# Substitutions in a minibinder against an archaeal tRNA methyltransferase

The binder covered a surface of tRNA (cytidine(56)-2'-O)-methyltransferase from Methanococcus maripaludis where a helical patch met the strands and loops near the C terminus. Hydrophobic side chains lay there among many charged ones.

Target sequence: MTIEILRLGHRGERDKRISTHVALTSRALGAKKIIFTEEDKHVKESVERIVDSWGGDFKFEVVKSWRTYTKRFKDNGIVVHLTMYGENINKIMTEIREDISKTNKNLLLIIGAEKVPREAYDLADYNLSVGNQPHSEVAALAIFLDRLTEGKTLYSEYNDAKIKVTPSKSEKCVFVEKD

Starting binder, 94 residues: GEDDEPIEVDEDELRQIARRLLRHLAPLFDLDADEVDAMDDLSMTVNPDLSGTISFRDSKGDTDSVKVLAGPGLLIARSADGKPKVRLRGLPDN

Backbone model:
């Protein structure tokens, strides 16, 4: 099972930081790729630098039509849409995990900045909220991914990483691998 | 080969090594590459255990540091007279 993230509504300079944080969080929590509908050079370069230094094969992609991509994905995949107007994660996450377990399908997670496009709601197999209190898009993404993977990605390592954190109780410490 | 040996470095050379390292560590500190490239208060010291400590002040005036262990990608030693010898092998020069 692979996880792909589609972020709708990227708007140039306004979203540069949030889109980068979404991408890095997606990678750290086990997503294979992040997909945008518009290329932001700064976001792309940030993601590529992270992958080059910290390892893995996480992908940055741009699609012209997210609707076409999502419809094709549904042919053999499960589509989840994160929206504060959706069903509570505590009520439906077990069903989503059971659906994945039974079908071994890949998952597309659709997130958006400010607008809930009707088509995203209609195309999704699940419309899911991470609570109904205002909070950040990155937090919703992180909670969903961690619940989906049951915490397993937090131990992930990349064999090709050039930099690794050395866990410590008392200091910030890193290690640099040879090429 | 030649790349397998640390070399004697002065304070300015240590600072350049620190900048290269910090550029790749930048996400840990919520920095981008432009901030690291423009950073004036940046230094590296070689510790008694032959690790390095990178110390810096960001554009907001906040200070921070990170310890970098010696290993295949970062060679650290001292000369017979105690001068630092450092070579960064594992990361690009940009």
């Amino acid at each position: 099972m692979t996880i792909e993230i589609l972020r709708l509504g990227h708007r140039g300079e306004r979203d540069k930081r949030i889109s980068t944080h979404v991408a890095l969080t997606s990678r750290a929590l086990g997503a294979k790729k992040i997909i945008f509908t518009e290329e932001d050079k700064h976001v792309k370069e940030s993601v590529e630098r992270i992958v080059d230094s910290w390892g893995g094969d996480f992908k940055f992609e741009v699609v012209k039509s997210w609707r076409t991509y999502t419809k094709r994905f549904k042919d053999n995949g499960i589509v989840v849409h994160l929206t504060m107007y959706g069903e509570n994660i505590n009520k439906i996450m077990t069903e989503i995990r059971e659906d994945i377990s039974k079908t071994n399908k890949n998952l597309l997670l659709i997130i958006g900045a400010e607008k809930v496009p009707r088509e995203a709601y209609d195309l999704a197999d699940y419309n899911l909220s991470v609570g109904n209190q205002p909070h950040s898009e990155v937090a919703a993404l992180a909670i969903f991914l961690d619940r989906l993977t049951e915490g397993k990605t937090l131990y992930s390592e990349y064999n090709d990483a050039k930099i690794k954190v050395t866990p410590s109780k008392s200091e910030k410490c890193v290690f640099v691998e040879k090429d | 080969g030649e790349d397998d040996e640390p070399i004697e470095v002065d304070e300015d050379e240590l600072r350049q090594i620190a900048r290269r390292l910090l550029r790749h560590l930048a996400p840990l500190f919520d920095l981008d590459a432009d901030e690291v490239d423009a950073m004036d208060d940046l230094s590296m010291t070689v510790n008694p255990d032959l690790s390095g400590t990178i110390s810096f002040r960001d554009s907001k005036g906040d200070t921070d540091s990170v310890k970098v262990l010696a290993g295949p990608g970062l060679l650290i030693a001292r000369s017979a007279d105690g001068k630092p010898k450092v070579r960064l092998r594992g990361l690009p020069d940009n």

All structures were predicted, and effects on binding were judged from their computed interfaces rather than measured. Each round modified the current lead, the best design so far. Residues belong to the binder unless assigned to the target.

## Helices and the pairing strand

Round 1 combined E to V at position 8 with A to I at position 33 and scored above the starting design. In helix 2, A33 had only grazed target R49, whereas I33 packed against it, plausibly using the arginine's aliphatic stem. Loop position 8 made no lasting contact either way. Neither substitution was tested alone, and both were kept.

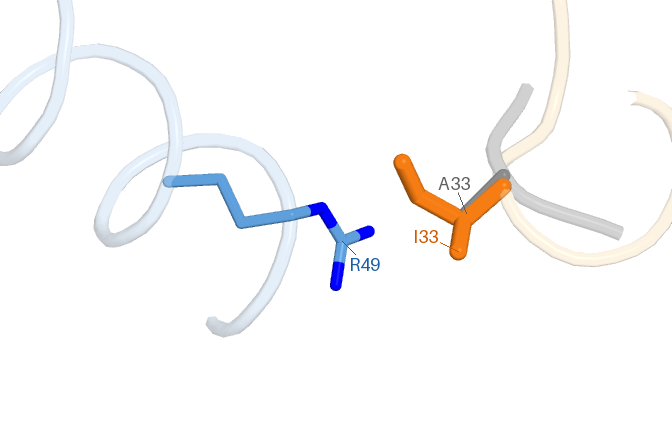
A to I at position 33 beside target R49, with the old side chain gray, the new one orange and the target blue. Dashes in these pictures mark polar contacts in a single prediction; some don't hold up in repeat predictions, and the text doesn't count them.

Round 2 introduced I to W at position 33, V to I at position 68 and L to F at position 88, and scored level with the current lead, which stayed. W33 still rested on target R49, and I68 in strand 3 on target V174. Position 88 in strand 5 lost a marginal contact with target V176. The larger side chains found no new partners.

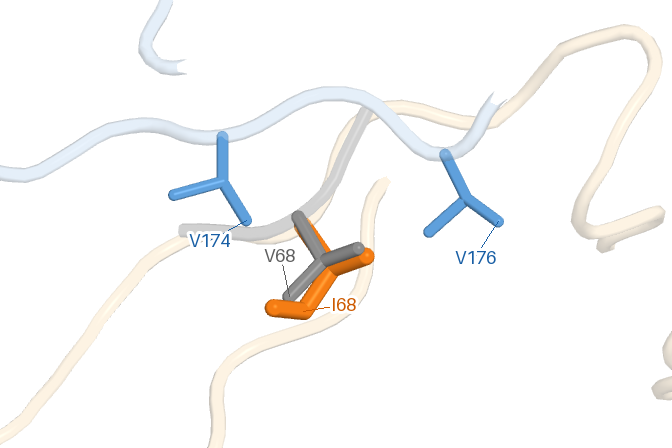
V to I at position 68, with target V174 and V176.

In round 3, H to N at position 24 was predicted to be harmless, though it was not adopted. Asparagine in helix 1 preserved histidine's hydrogen bond and packing with target S53 and its backbone bond to target W54, and added packing on target I163. A smaller polar residue apparently served equally well.

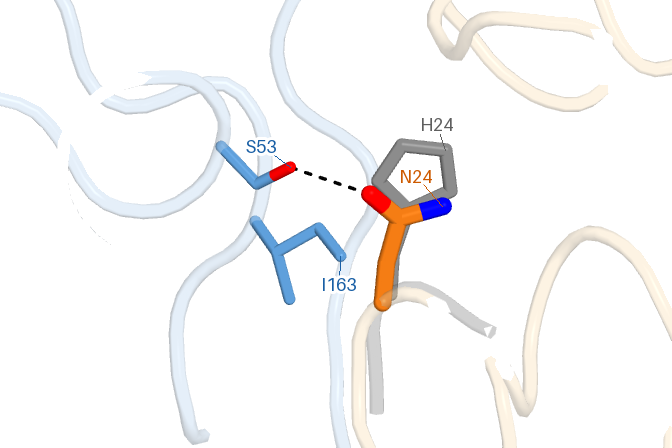
H to N at position 24, with target S53 and I163.

Round 4 paired V to I at position 66 with L to F at position 69, scored below the current lead and was discarded. I66 in strand 3 still touched target K172 and V174. Just beyond the strand, F69 retained packing on target T166 and C173 and the backbone bond to target V174. These contacts did not explain the decline.

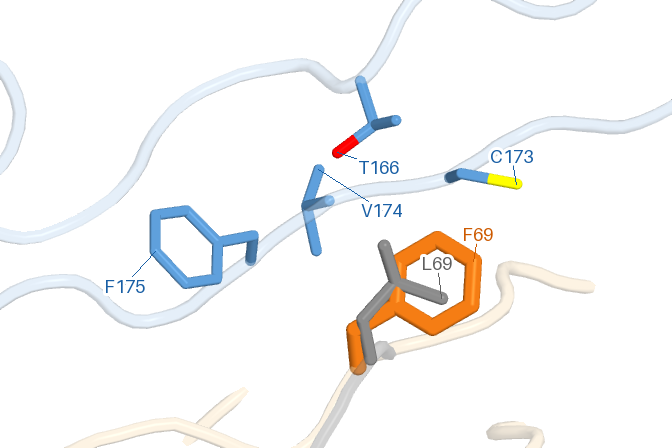
L to F at position 69, with target T166, C173, V174 and F175.

## The helical patch and the binder's tail

N to E at position 94, in round 5, was expected neither to help nor to hurt and was left out. The previously free terminal residue now placed a negative charge near target D52. A flexible chain end may accommodate such repulsion.

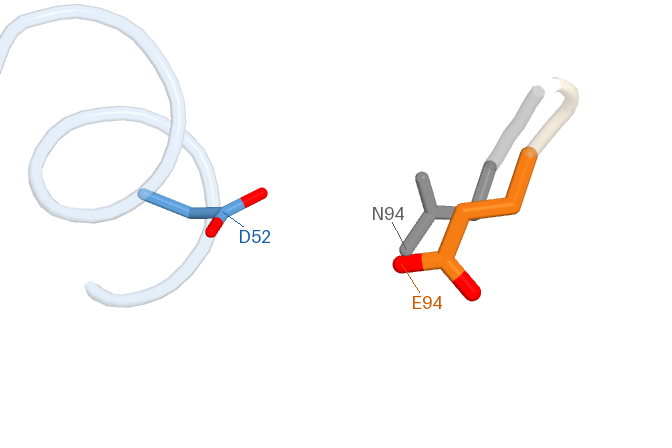
N to E at position 94, with target D52.

Round 6, P to V at position 27, scored about the same as the current lead and was not kept. Valine in helix 1 packed on target I50, as proline had. H24 lost its packing on target S53, and D30 its bonds to target R17 and H21, without evident cost.

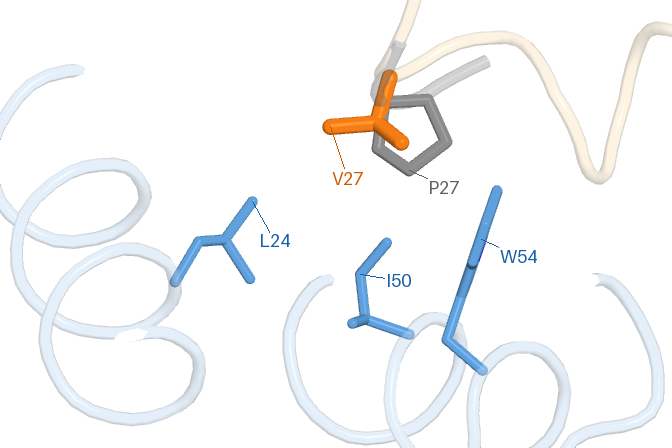
P to V at position 27, with target L24, I50 and W54.

In round 7, D to R at position 30 was predicted to be harmless, leaving the current lead in place. This loop residue traded a salt bridge to target R17 and a hydrogen bond to target H21 for a positive charge near that same arginine. The original bonds therefore seemed to contribute little.

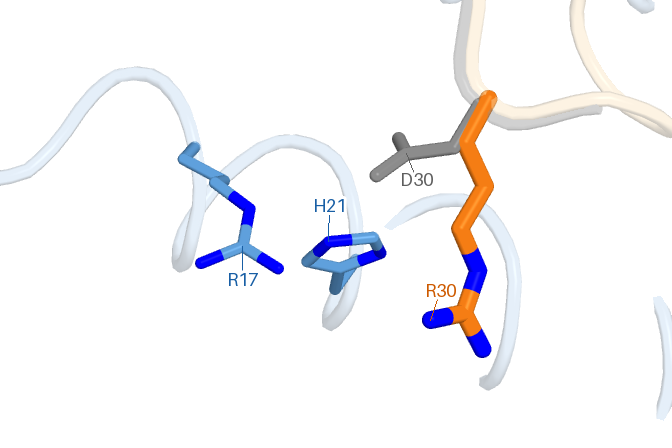
D to R at position 30, with target R17 and H21.

Round 8 joined I to Y at position 33 with P to W at position 92, a pair that was expected to hurt and was dropped. Y33 stayed against target R49. In the tail, P92 had only brushed target D52 and K162, while W92 packed on both and on target S53, and hydrogen-bonded to the aspartate. H24 and D30 lost the same contacts as in round 6, where that had been tolerated, so the cause remained unclear.

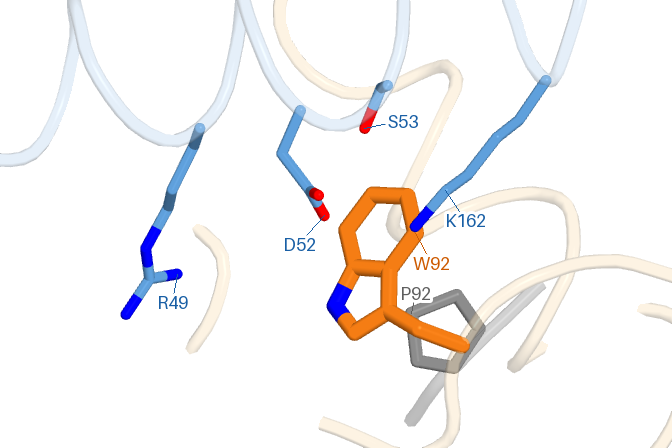
P to W at position 92, with target R49, D52, S53 and K162.

Round 9 made A to S at position 77 and P to S at position 92, which together were predicted to be helpful and were carried forward. S92 hydrogen-bonded to target D179, and R89 and L91 gained backbone bonds to the same residue. Position 77 in strand 4 remained off the interface. Replacing proline may have let the tail settle against the target's terminus, although S77 could also have contributed.

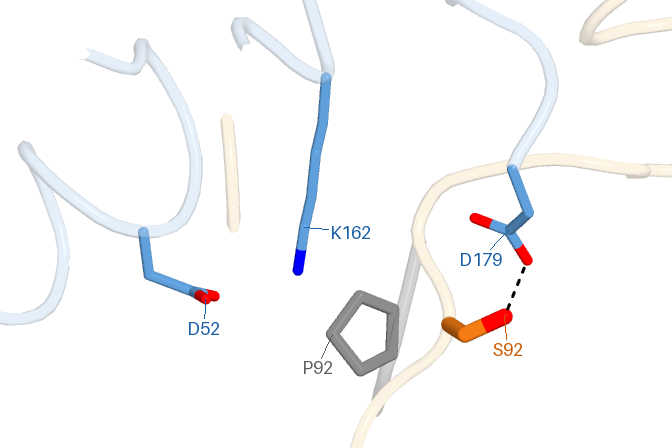
P to S at position 92, with target D52, K162 and D179.

## The binder's body and the strand edge

Round 10 brought V to A at position 9, L to I at position 21 and D to E at position 34. It scored above the current lead, and all three were kept. Position 21 in helix 1 shifted a faint contact from target V176 to target I163, while loop position 9 and position 34 in helix 2 had no stable partner. The contacts offered no clear explanation.

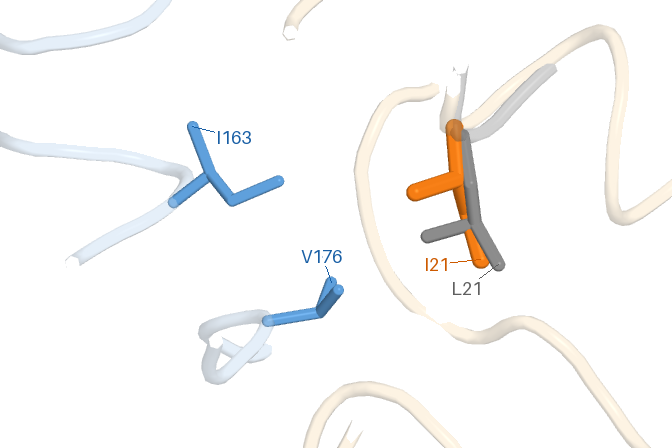
L to I at position 21, with target I163 and V176.

In round 11, F to L at position 29 with V to D at position 66 was predicted to be harmful and was rejected. Leucine in helix 1 largely gave up phenylalanine's packing on target K172. D66 formed a salt bridge with that lysine but lost contact with target V174. The charge pair probably could not repay the lost hydrophobic packing.

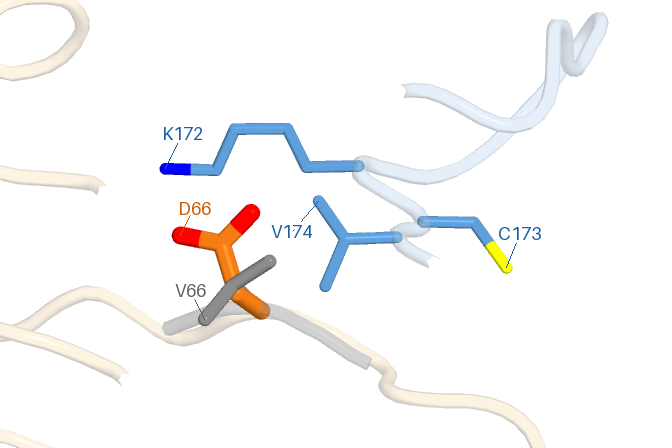
V to D at position 66, with target K172, C173 and V174.

Round 12, I to L at position 33 plus L to T at position 75, scored on a par with the current lead and was set aside. Leucine, similarly sized and nonpolar, maintained the packing on target R49. Neither residue at position 75 in strand 4 engaged the target.

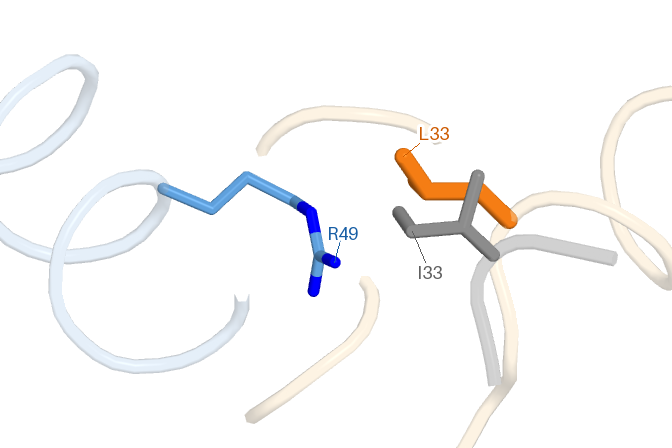
I to L at position 33, with target R49.

G to A at position 52, in round 13, was expected to help and entered the current lead. This strand 2 position had no persistent target contact before or after. Alanine restricts the backbone more than glycine and may have steadied the fold.

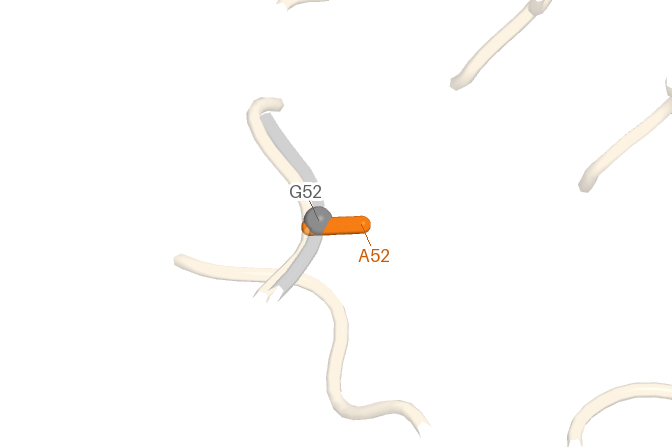
G to A at position 52, with no target residue near enough to draw.

## Loops at the target's C terminus

Round 14 combined H to A at position 24, M to L at position 39 and G to R at position 90. It scored far below the current lead and was discarded. A24 kept the backbone bond to target W54 but lost its hold on target S53 and I163. Loop position 39 stayed clear of the target. Where glycine had made only glancing contacts, R90 packed on target K162, E177 and K178, bringing like charge near the first. The backbone bonds from R89 and L91 to target D179 disappeared. Disruption at either site could have contributed.

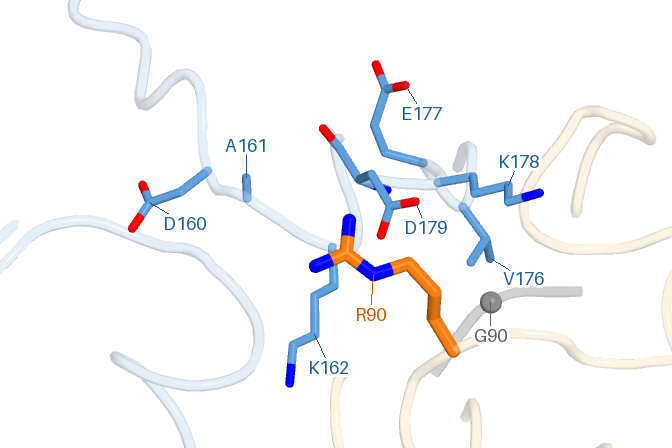
G to R at position 90, with target K162 and V176 through D179.

In round 15, S to H at position 92 was predicted to be harmless but was not retained. Histidine kept a hydrogen bond to target D179, although serine's backbone bond was lost. Either polar side chain appeared able to serve this acidic partner.

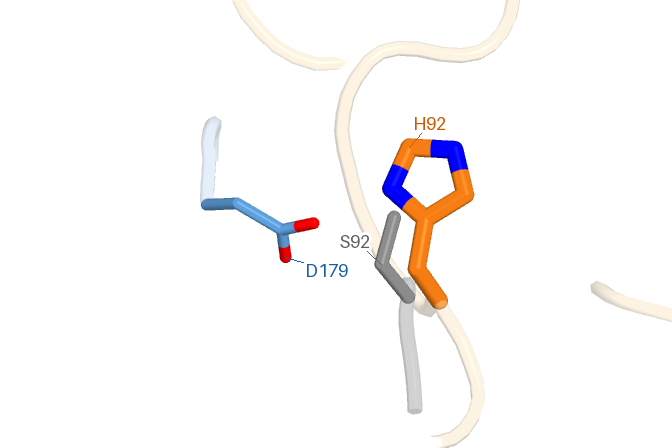
S to H at position 92, with target D179.

Round 16 made D to Q at position 64 and G to M at position 73, which were expected to hurt greatly and were rejected. In strand 3, the salt bridge to target K172 became a hydrogen bond. Loop residue M73 packed on target V176, K178 and D179 but lost glycine's backbone bond to the valine. L25 and F29 also lost packing on target V174 and K172, respectively, suggesting a wider disturbance that could not be assigned to one substitution.

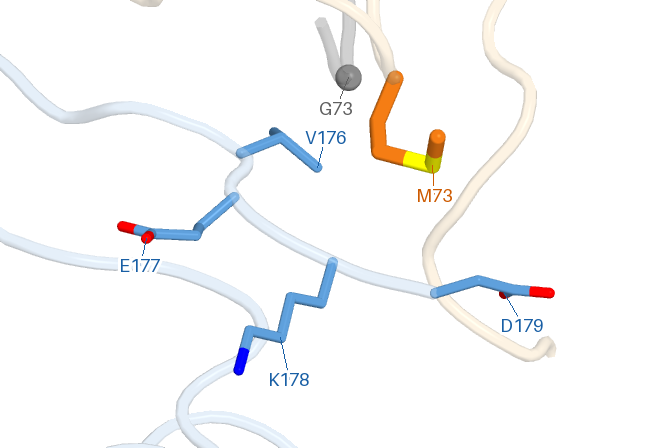
G to M at position 73, with target V176 through D179.

Round 17, P to V at position 27 with G to N at position 90, scored below the current lead and was dropped. V27 again lay against target I50. N90 packed on target K162 and D179 and bonded to the backbone of target E177, but R89 lost its packing on target K178 and its backbone bond to target D179. Since V27 alone had been neutral in an earlier lead, N90 was the likelier cause.

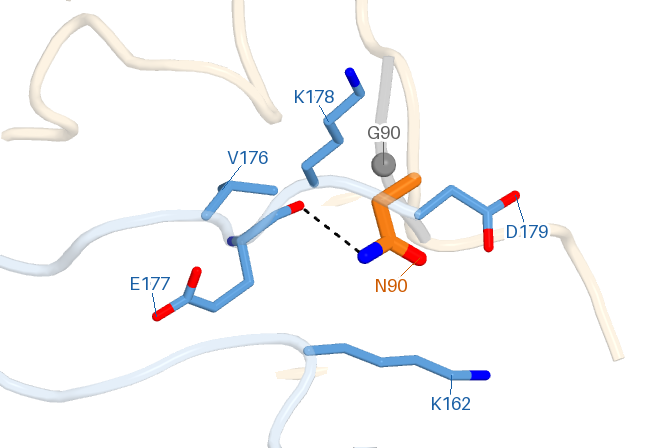
G to N at position 90, with target K162 and V176 through D179.

## What the target surface favored

The best design came from round 13 and scored far above the start, with moderate confidence in its predicted interface. It carried V8, A9, I21, I33, E34, A52, S77 and S92.

Final sequence: GEDDEPIVADEDELRQIARRILRHLAPLFDLDIEEVDAMDDLSMTVNPDLSATISFRDSKGDTDSVKVLAGPGLLISRSADGKPKVRLRGLSDN

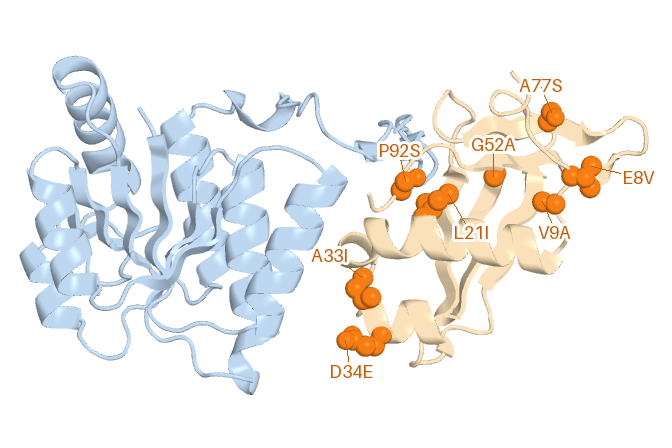
The final complex, with the target pale blue, the binder pale orange and side chains that differ from the start as orange spheres.

The predictions favored a binder that paired its backbone with target K172, V174 and V176 through K67, L69 and G73. Hydrophobic side chains surrounded this pairing: L25 and L28 on target W54, F29 and V66 on target K172, and V66 and V68 on target V174. D64 and K67 supplied opposite charges to target K172 and E171. Of these binder residues, L25, L28 and K67 were never varied.

Elsewhere, the models favored a hydrogen-bonding side chain at position 24, a nonpolar one such as isoleucine or leucine at 33, and serine or histidine at 92. They disfavored designs that replaced G73 or G90, reduced hydrophobic packing at 29 and 66, enlarged 66 and 69 together, or paired Y33 with W92, although each warning came from combined substitutions. Preserving backbone bonds to the target's C-terminal segment appeared more useful than adding side-chain contacts there.